Side-chain substitutions in a nanobody against a single-stranded DNA-binding protein

Our target is the single-stranded DNA-binding protein of an Actinomycetota bacterium: MADNTITLVGNLTRDPELRFTANGRAVASFGIAVGRRYQVNGEWQEQTSYFNVTAWGDLGENAAASLSKGTRIVVTGRLEQREYTTREGDKRTAIDVIADELGPSPRR

We start from this nanobody, with both chains numbered sequentially as shown: EVQLVESGGGLVQAGGSLRLSCVASGIILKDSVTAWYRQPPGNERDWVATILRDLTFYADSVKGRFTVSRDNAKNTLYLQMNSLEPEDTATYYCWDRDDDIWGQGTLVTVSS

Predicted structure:
Amino acid sequence: MADNTITLVGNLTRDPELRFTANGRAVASFGIAVGRRYQVNGEWQEQTSYFNVTAWGDLGENAAASLSKGTRIVVTGRLEQREYTTREGDKRTAIDVIADELGPSPRR
Amino acid sequence: EVQLVESGGGLVQAGGSLRLSCVASGIILKDSVTAWYRQPPGNERDWVATILRDLTFYADSVKGRFTVSRDNAKNTLYLQMNSLEPEDTATYYCWDRDDDIWGQGTLVTVSS
């Protein structure tokens, strides 16, 4: 069956946080800021979207070891929706990017 | 032939400190990913802290109280535990990710 795919280019909003499960599997999490530039009457405008990225296993460990806040990357992966409950008891929905690959964004 | 041996556990009163050691043989800790886990009595094993190269990572429950470190000359991993609470009572294990090898554990009991 086909799965969704996503490609994002952006900058980390924080250093990756690395945790390990009880079974020893690594998981890293960080945010990515994705900018979009467009013109209105010849003036550049910018909009920024923010995504939560999760990277498992070796990918997560490598991300934690090599990436930091502000690093520009390309991420490929899939979207996963999750429901959670806030501390106040409100149900919320979030979208996570589950990374398959991470790479530097070559500007040069 | 890869072995990890923990020591330093014992009985300590709340608010006290302990330093756990994990001596490794058959691997070089500097080049691996090593971690501390703990298993409270009657509960599942929990991750405590990891050292990855020169980076350290901690579970939320121990941040600010525990420090993981490594002495490369002695090939030894340490866990400095400060401000201990009864909830820290557990058998503490060191673990090497690359070889998936666990130590035998050292018991830490924190009394009120």

Every structure and outcome here is a model's prediction, plausible but not confirmed by measurement.

The first variant is K30R+S32N+R53G+L55R. In the starting binder, K30 and S32 make no lasting contact, R53 just brushes the target's A65, and L55 rests against that same alanine. The variant ranks better and becomes the running best. The new R55, in CDR2, lies against the target's A64 and A65 and hydrogen bonds to S68 and to the backbone of A64 and L67. The binder's L52 also gains contact with A65, and its W95 with F20. The other new residues make no steady contact, so R55 is the likeliest contributor, though this variant cannot separate the four.

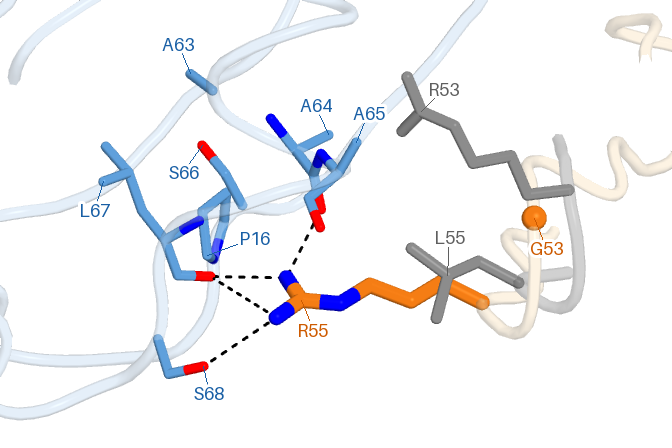
L55R and R53G near the target's A64, A65, L67 and S68, with old side chains in gray, new ones in orange and target residues in blue. Here and below, any dashes link polar atoms that lie close in one sampled model; the text goes by what most predictions agree on, which may be fewer bonds.

Next comes R55Y+F57L, which replaces that arginine along with a CDR2 phenylalanine lying against the target's L18 and A64. It ranks far worse. The model cannot place the binder reliably, so we have no new contacts to read and cannot divide the blame.

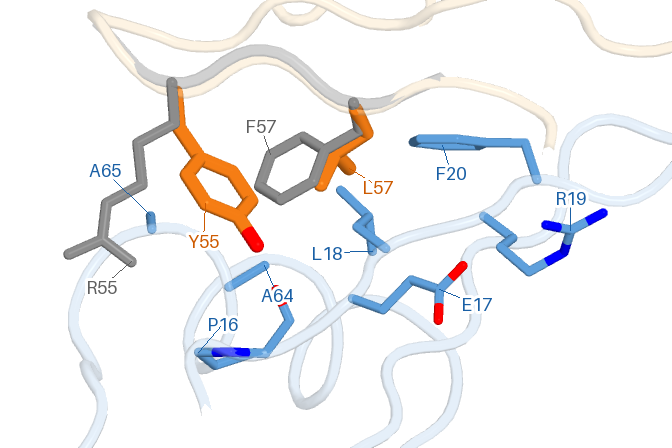
R55Y+F57L laid onto the earlier design's pose, near the target's L18, A64 and A65.

Now consider L52M+R55K+Y58R+R97Y. Besides R55, this changes L52, which sits on the target's A64 and A65, Y58, which grazes its R19, and R97, which forms salt bridges from CDR3 to its D58 and E61. The combination is computed to be strongly unfavorable. Again no dependable binding arrangement emerges, and any of the four could be responsible.

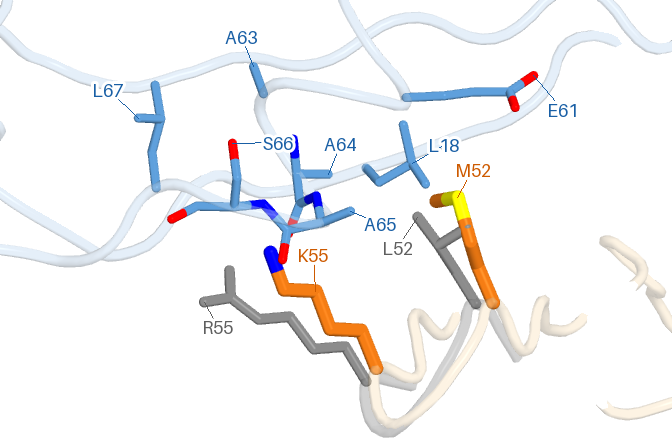
R55K and L52M laid onto the earlier design's pose, near the target's E61, A64 and A65.

What about L52M alone, changing the CDR2 leucine that touches the target's A64 and A65? It ranks worse than the running best. The methionine contacts the target's L18 instead, and the binder's R55 loses its hydrogen bond to S68. The longer, unbranched chain seems to fit the helix less well and to disturb its neighbor.

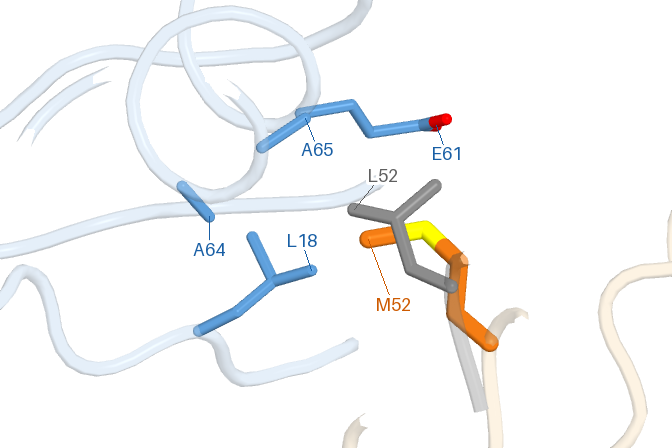
L52M among the target's L18, E61, A64 and A65.

With R55I, we exchange the arginine bonded to the target's A64, L67 and S68 for a branched hydrocarbon. The result ranks far worse, and the binder's placement becomes uncertain. An isoleucine side chain cannot donate hydrogen bonds, which is a likely reason.

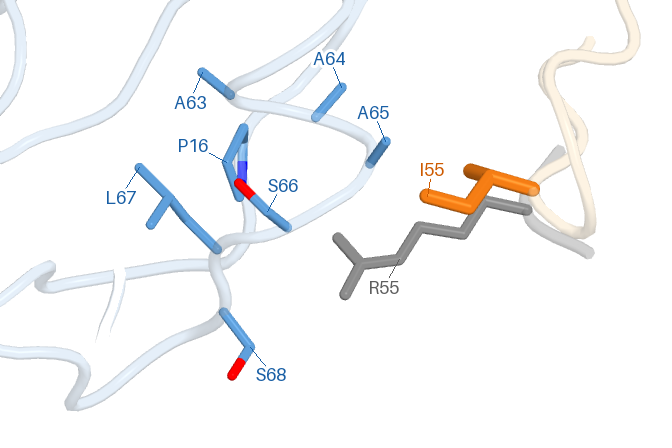
R55I beside the target's A64, A65, L67 and S68.

We move to CDR3 for D99N+D100N, where neither aspartate has a steady partner on the target. This pair is computed to be favorable, and we carry it forward. The asparagines make no lasting contact either, so contacts do not explain the gain. Perhaps removing negative charge eases the loop's approach to the target's acidic D58 and E61.

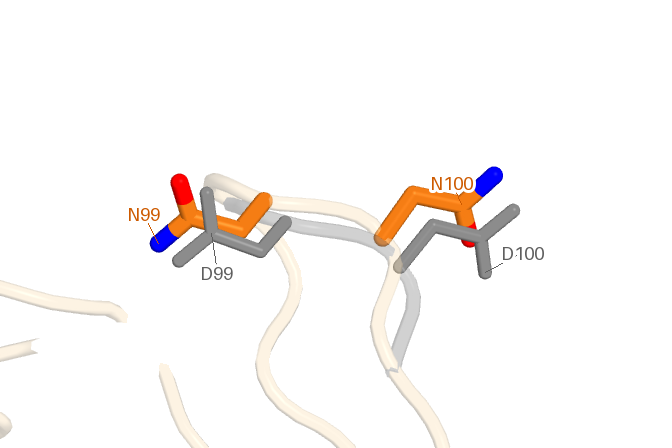
D99N+D100N, with no target residue close enough to be drawn.

R55L restores the starting leucine in place of the arginine, which still bonds to the target's A64, L67 and S68. Against the new running best, it ranks far worse. Leucine touches A65 but makes none of those hydrogen bonds. Elsewhere, the binder's L52 shifts from A65 to E61, its W95 leaves F20, and its R97 loses the salt bridge to D58. This isolates the value of R55, and suggests that its hold on the end of the helix helps seat the rest of the interface.

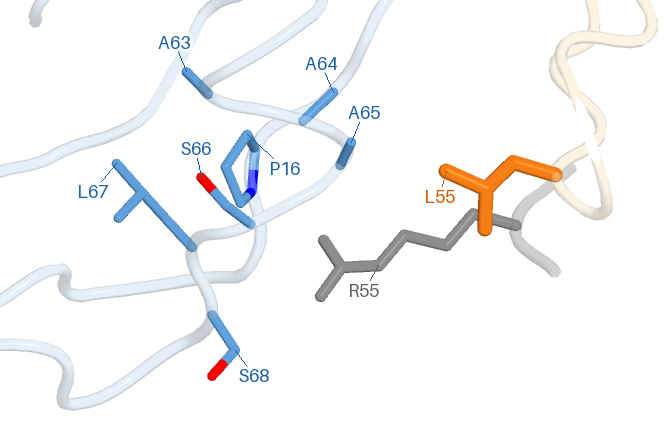
R55L near the target's A64, A65, L67 and S68.

Let us also put leucine in CDR3, where R97L replaces the arginine paired with the target's D58 and E61. This is computed to be unfavorable. L97 settles against the target's F20 and G24, the binder's V33 gains contact with F20, and its W95 moves from F20 to N23. Meanwhile the binder's D98 ends up near the like-charged E61. The new nonpolar contacts apparently do not repay the lost charge pairing.

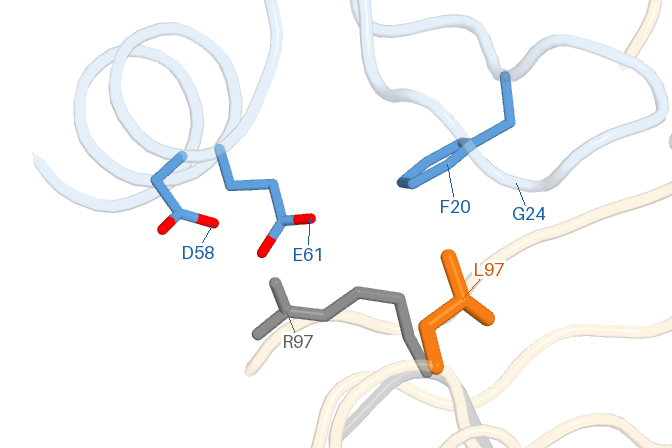
R97L with the target's F20, G24, D58 and E61.

F57Y+R97I adds a hydroxyl to the ring lying on the target's L18 and A64, and swaps the same salt-bridging arginine for isoleucine. Together they rank far worse, leaving no trustworthy model of the complex. Losing R97 probably contributes, but we cannot judge the tyrosine separately.

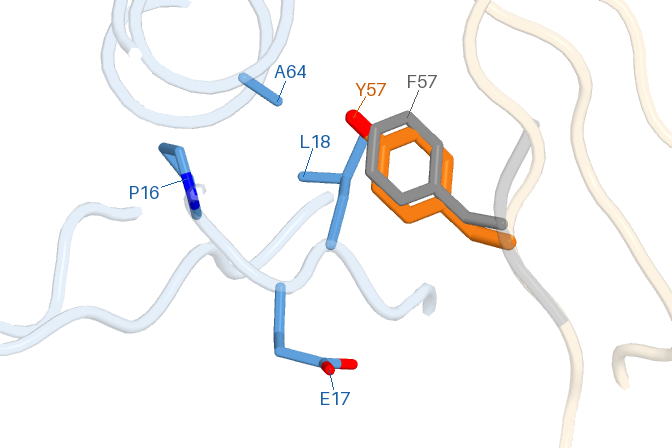
F57Y near the target's P16, E17, L18 and A64.

In Y58D, a CDR2 tyrosine that only skims the target's R19 becomes an acid. The variant ranks worse. The aspartate forms no salt bridge with R19 and instead lightly touches the target's E17. Charge repulsion or loss of the ring may matter, though such faint contacts settle little.

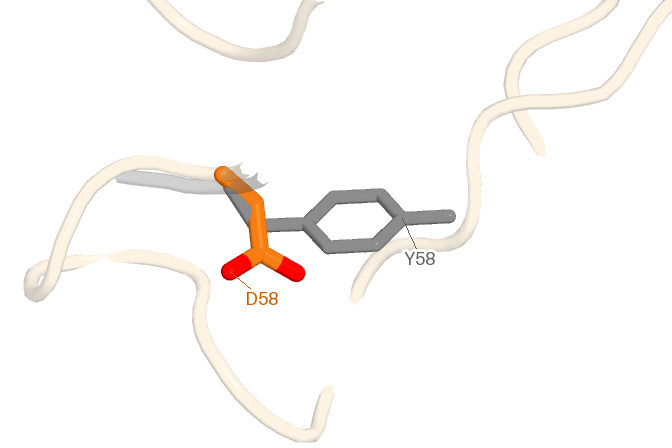
Y58D, with no target residue near enough to be shown.

Over in CDR1, V33I adds one carbon to a valine that scarcely reaches the target's F20 and E61. The substitution is computed to be favorable and joins the running best. Isoleucine now packs against both residues, presumably filling a small gap while keeping valine's branched shape.

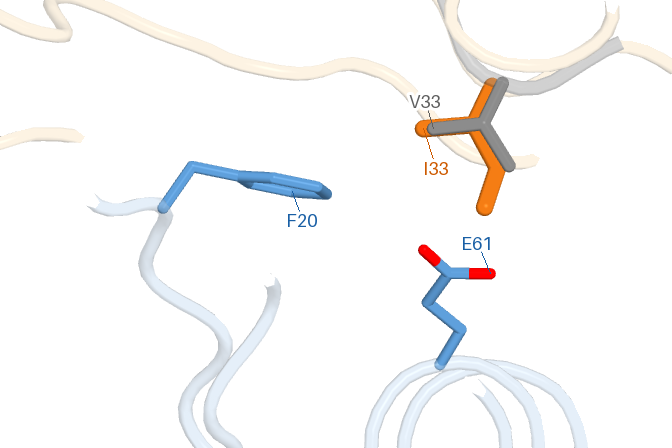
V33I with the target's F20 and E61.

F57W enlarges the ring that now rests on the target's E17, L18 and A64. This one ranks worse. Tryptophan keeps those contacts and even adds a hydrogen bond to the backbone of the target's P16, so the contacts do not account for the loss. The larger ring may simply be harder to accommodate.

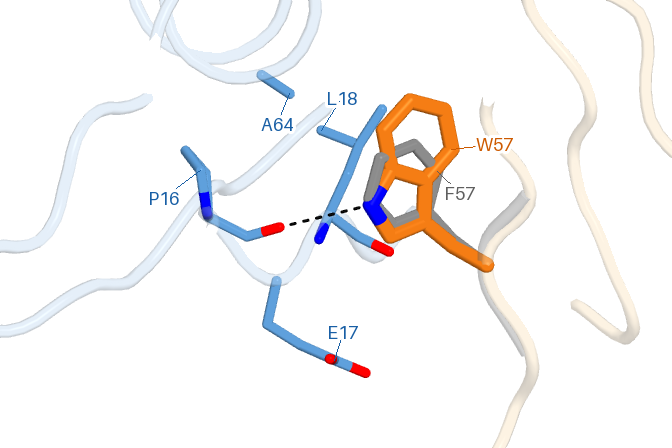
F57W beside the target's P16, E17, L18 and A64.

A59V enlarges a CDR2 alanine in glancing contact with the target's R19. The ranking is essentially unchanged, and we keep alanine. Valine makes no steady contact, consistent with a position at the margin of the interface.

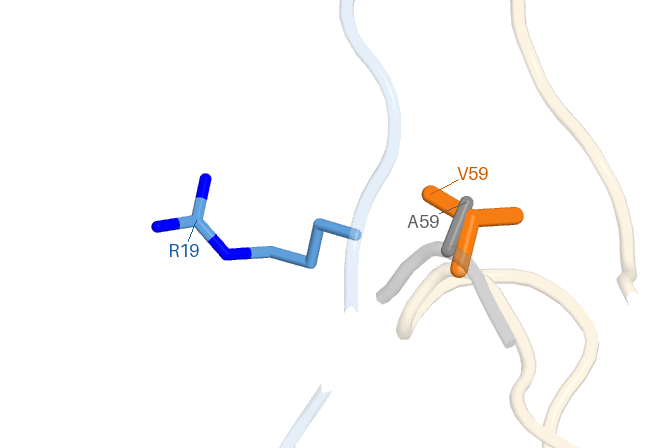
A59V near the target's R19.

With L52D, we put a charge where leucine lies against the target's A65. That is computed to be highly unfavorable, and the model finds no convincing way to seat the binder. A carboxylate here would plausibly be shielded from water by nonpolar neighbors and repelled by the target's nearby E61.

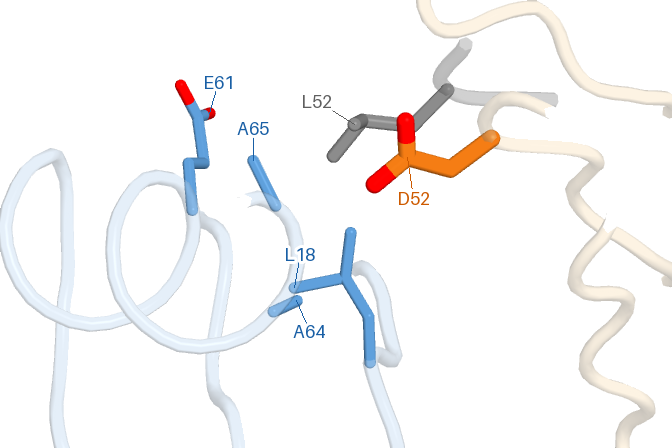
L52D among the target's L18, E61, A64 and A65.

R55H offers a different polar side chain in place of the arginine bonded to the target's A64, L67 and S68. It ranks far worse. Histidine only grazes A64 and A65. It can form hydrogen bonds in principle, but it is mostly uncharged and probably too short to reach these partners.

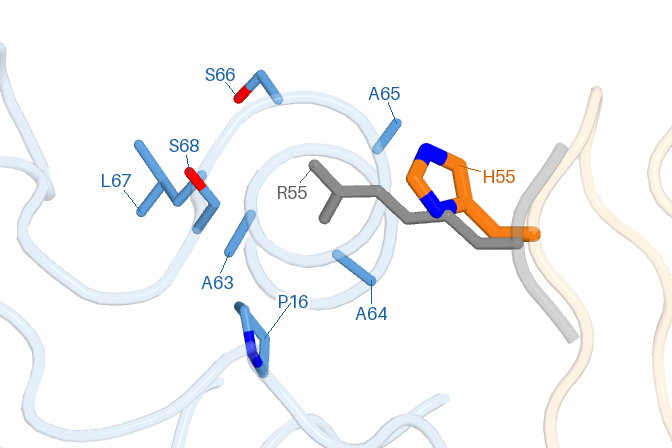
R55H beside the target's A64, A65, L67 and S68.

L52F trades the leucine on the target's A65 for an aromatic ring. The change is computed to be unfavorable. Phenylalanine keeps A65 and adds the target's E61, so lost contact is not the explanation. Taken with methionine and aspartate, it suggests that this site prefers leucine's shape as well as its nonpolar character.

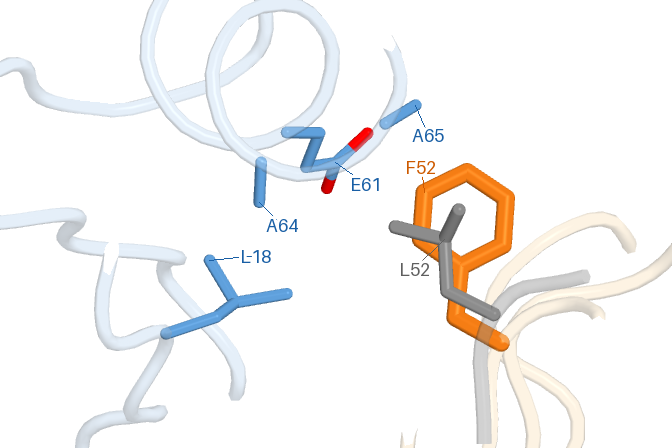
L52F with the target's L18, E61, A64 and A65.

The best design overall therefore carries K30R+S32N+V33I+R53G+L55R+D99N+D100N. It ranks far better than the start, and its interface is predicted with moderate confidence.

Here is its sequence: EVQLVESGGGLVQAGGSLRLSCVASGIILRDNITAWYRQPPGNERDWVATILGDRTFYADSVKGRFTVSRDNAKNTLYLQMNSLEPEDTATYYCWDRDNNIWGQGTLVTVSS

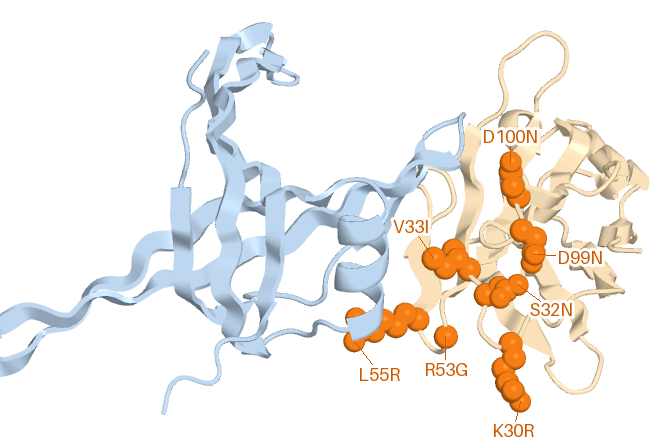
The whole final complex, with the target in pale blue, the binder in pale orange and side chains that differ from the start as orange spheres.

So what does this target want from a binder? The predictions favor an arginine at each end of its helical stretch. The clearest case is R55, whose long side chain hydrogen bonds to the target's S68 and the backbone of A64 and L67. R97 supplies the positive charge for the target's D58 and E61, and neutral asparagines at binder positions 99 and 100 are preferred, as a pair, to aspartates.

The predictions also favor nonpolar side chains of the appropriate size: isoleucine at 33 against the target's F20 and E61, leucine at 52 on A65, and phenylalanine at 57 over E17, L18 and A64. The binder's Y37, R45, W47, T50 and W95 engage the target from R19 to G24, while its D60 and K63 pair with R19 and E17. These positions are never varied, so their preferences remain untested.

What the model disfavors is replacing either arginine, placing an acid at 52 or 58, and going longer or bulkier at 52 or 57, even when the larger side chain makes additional contact.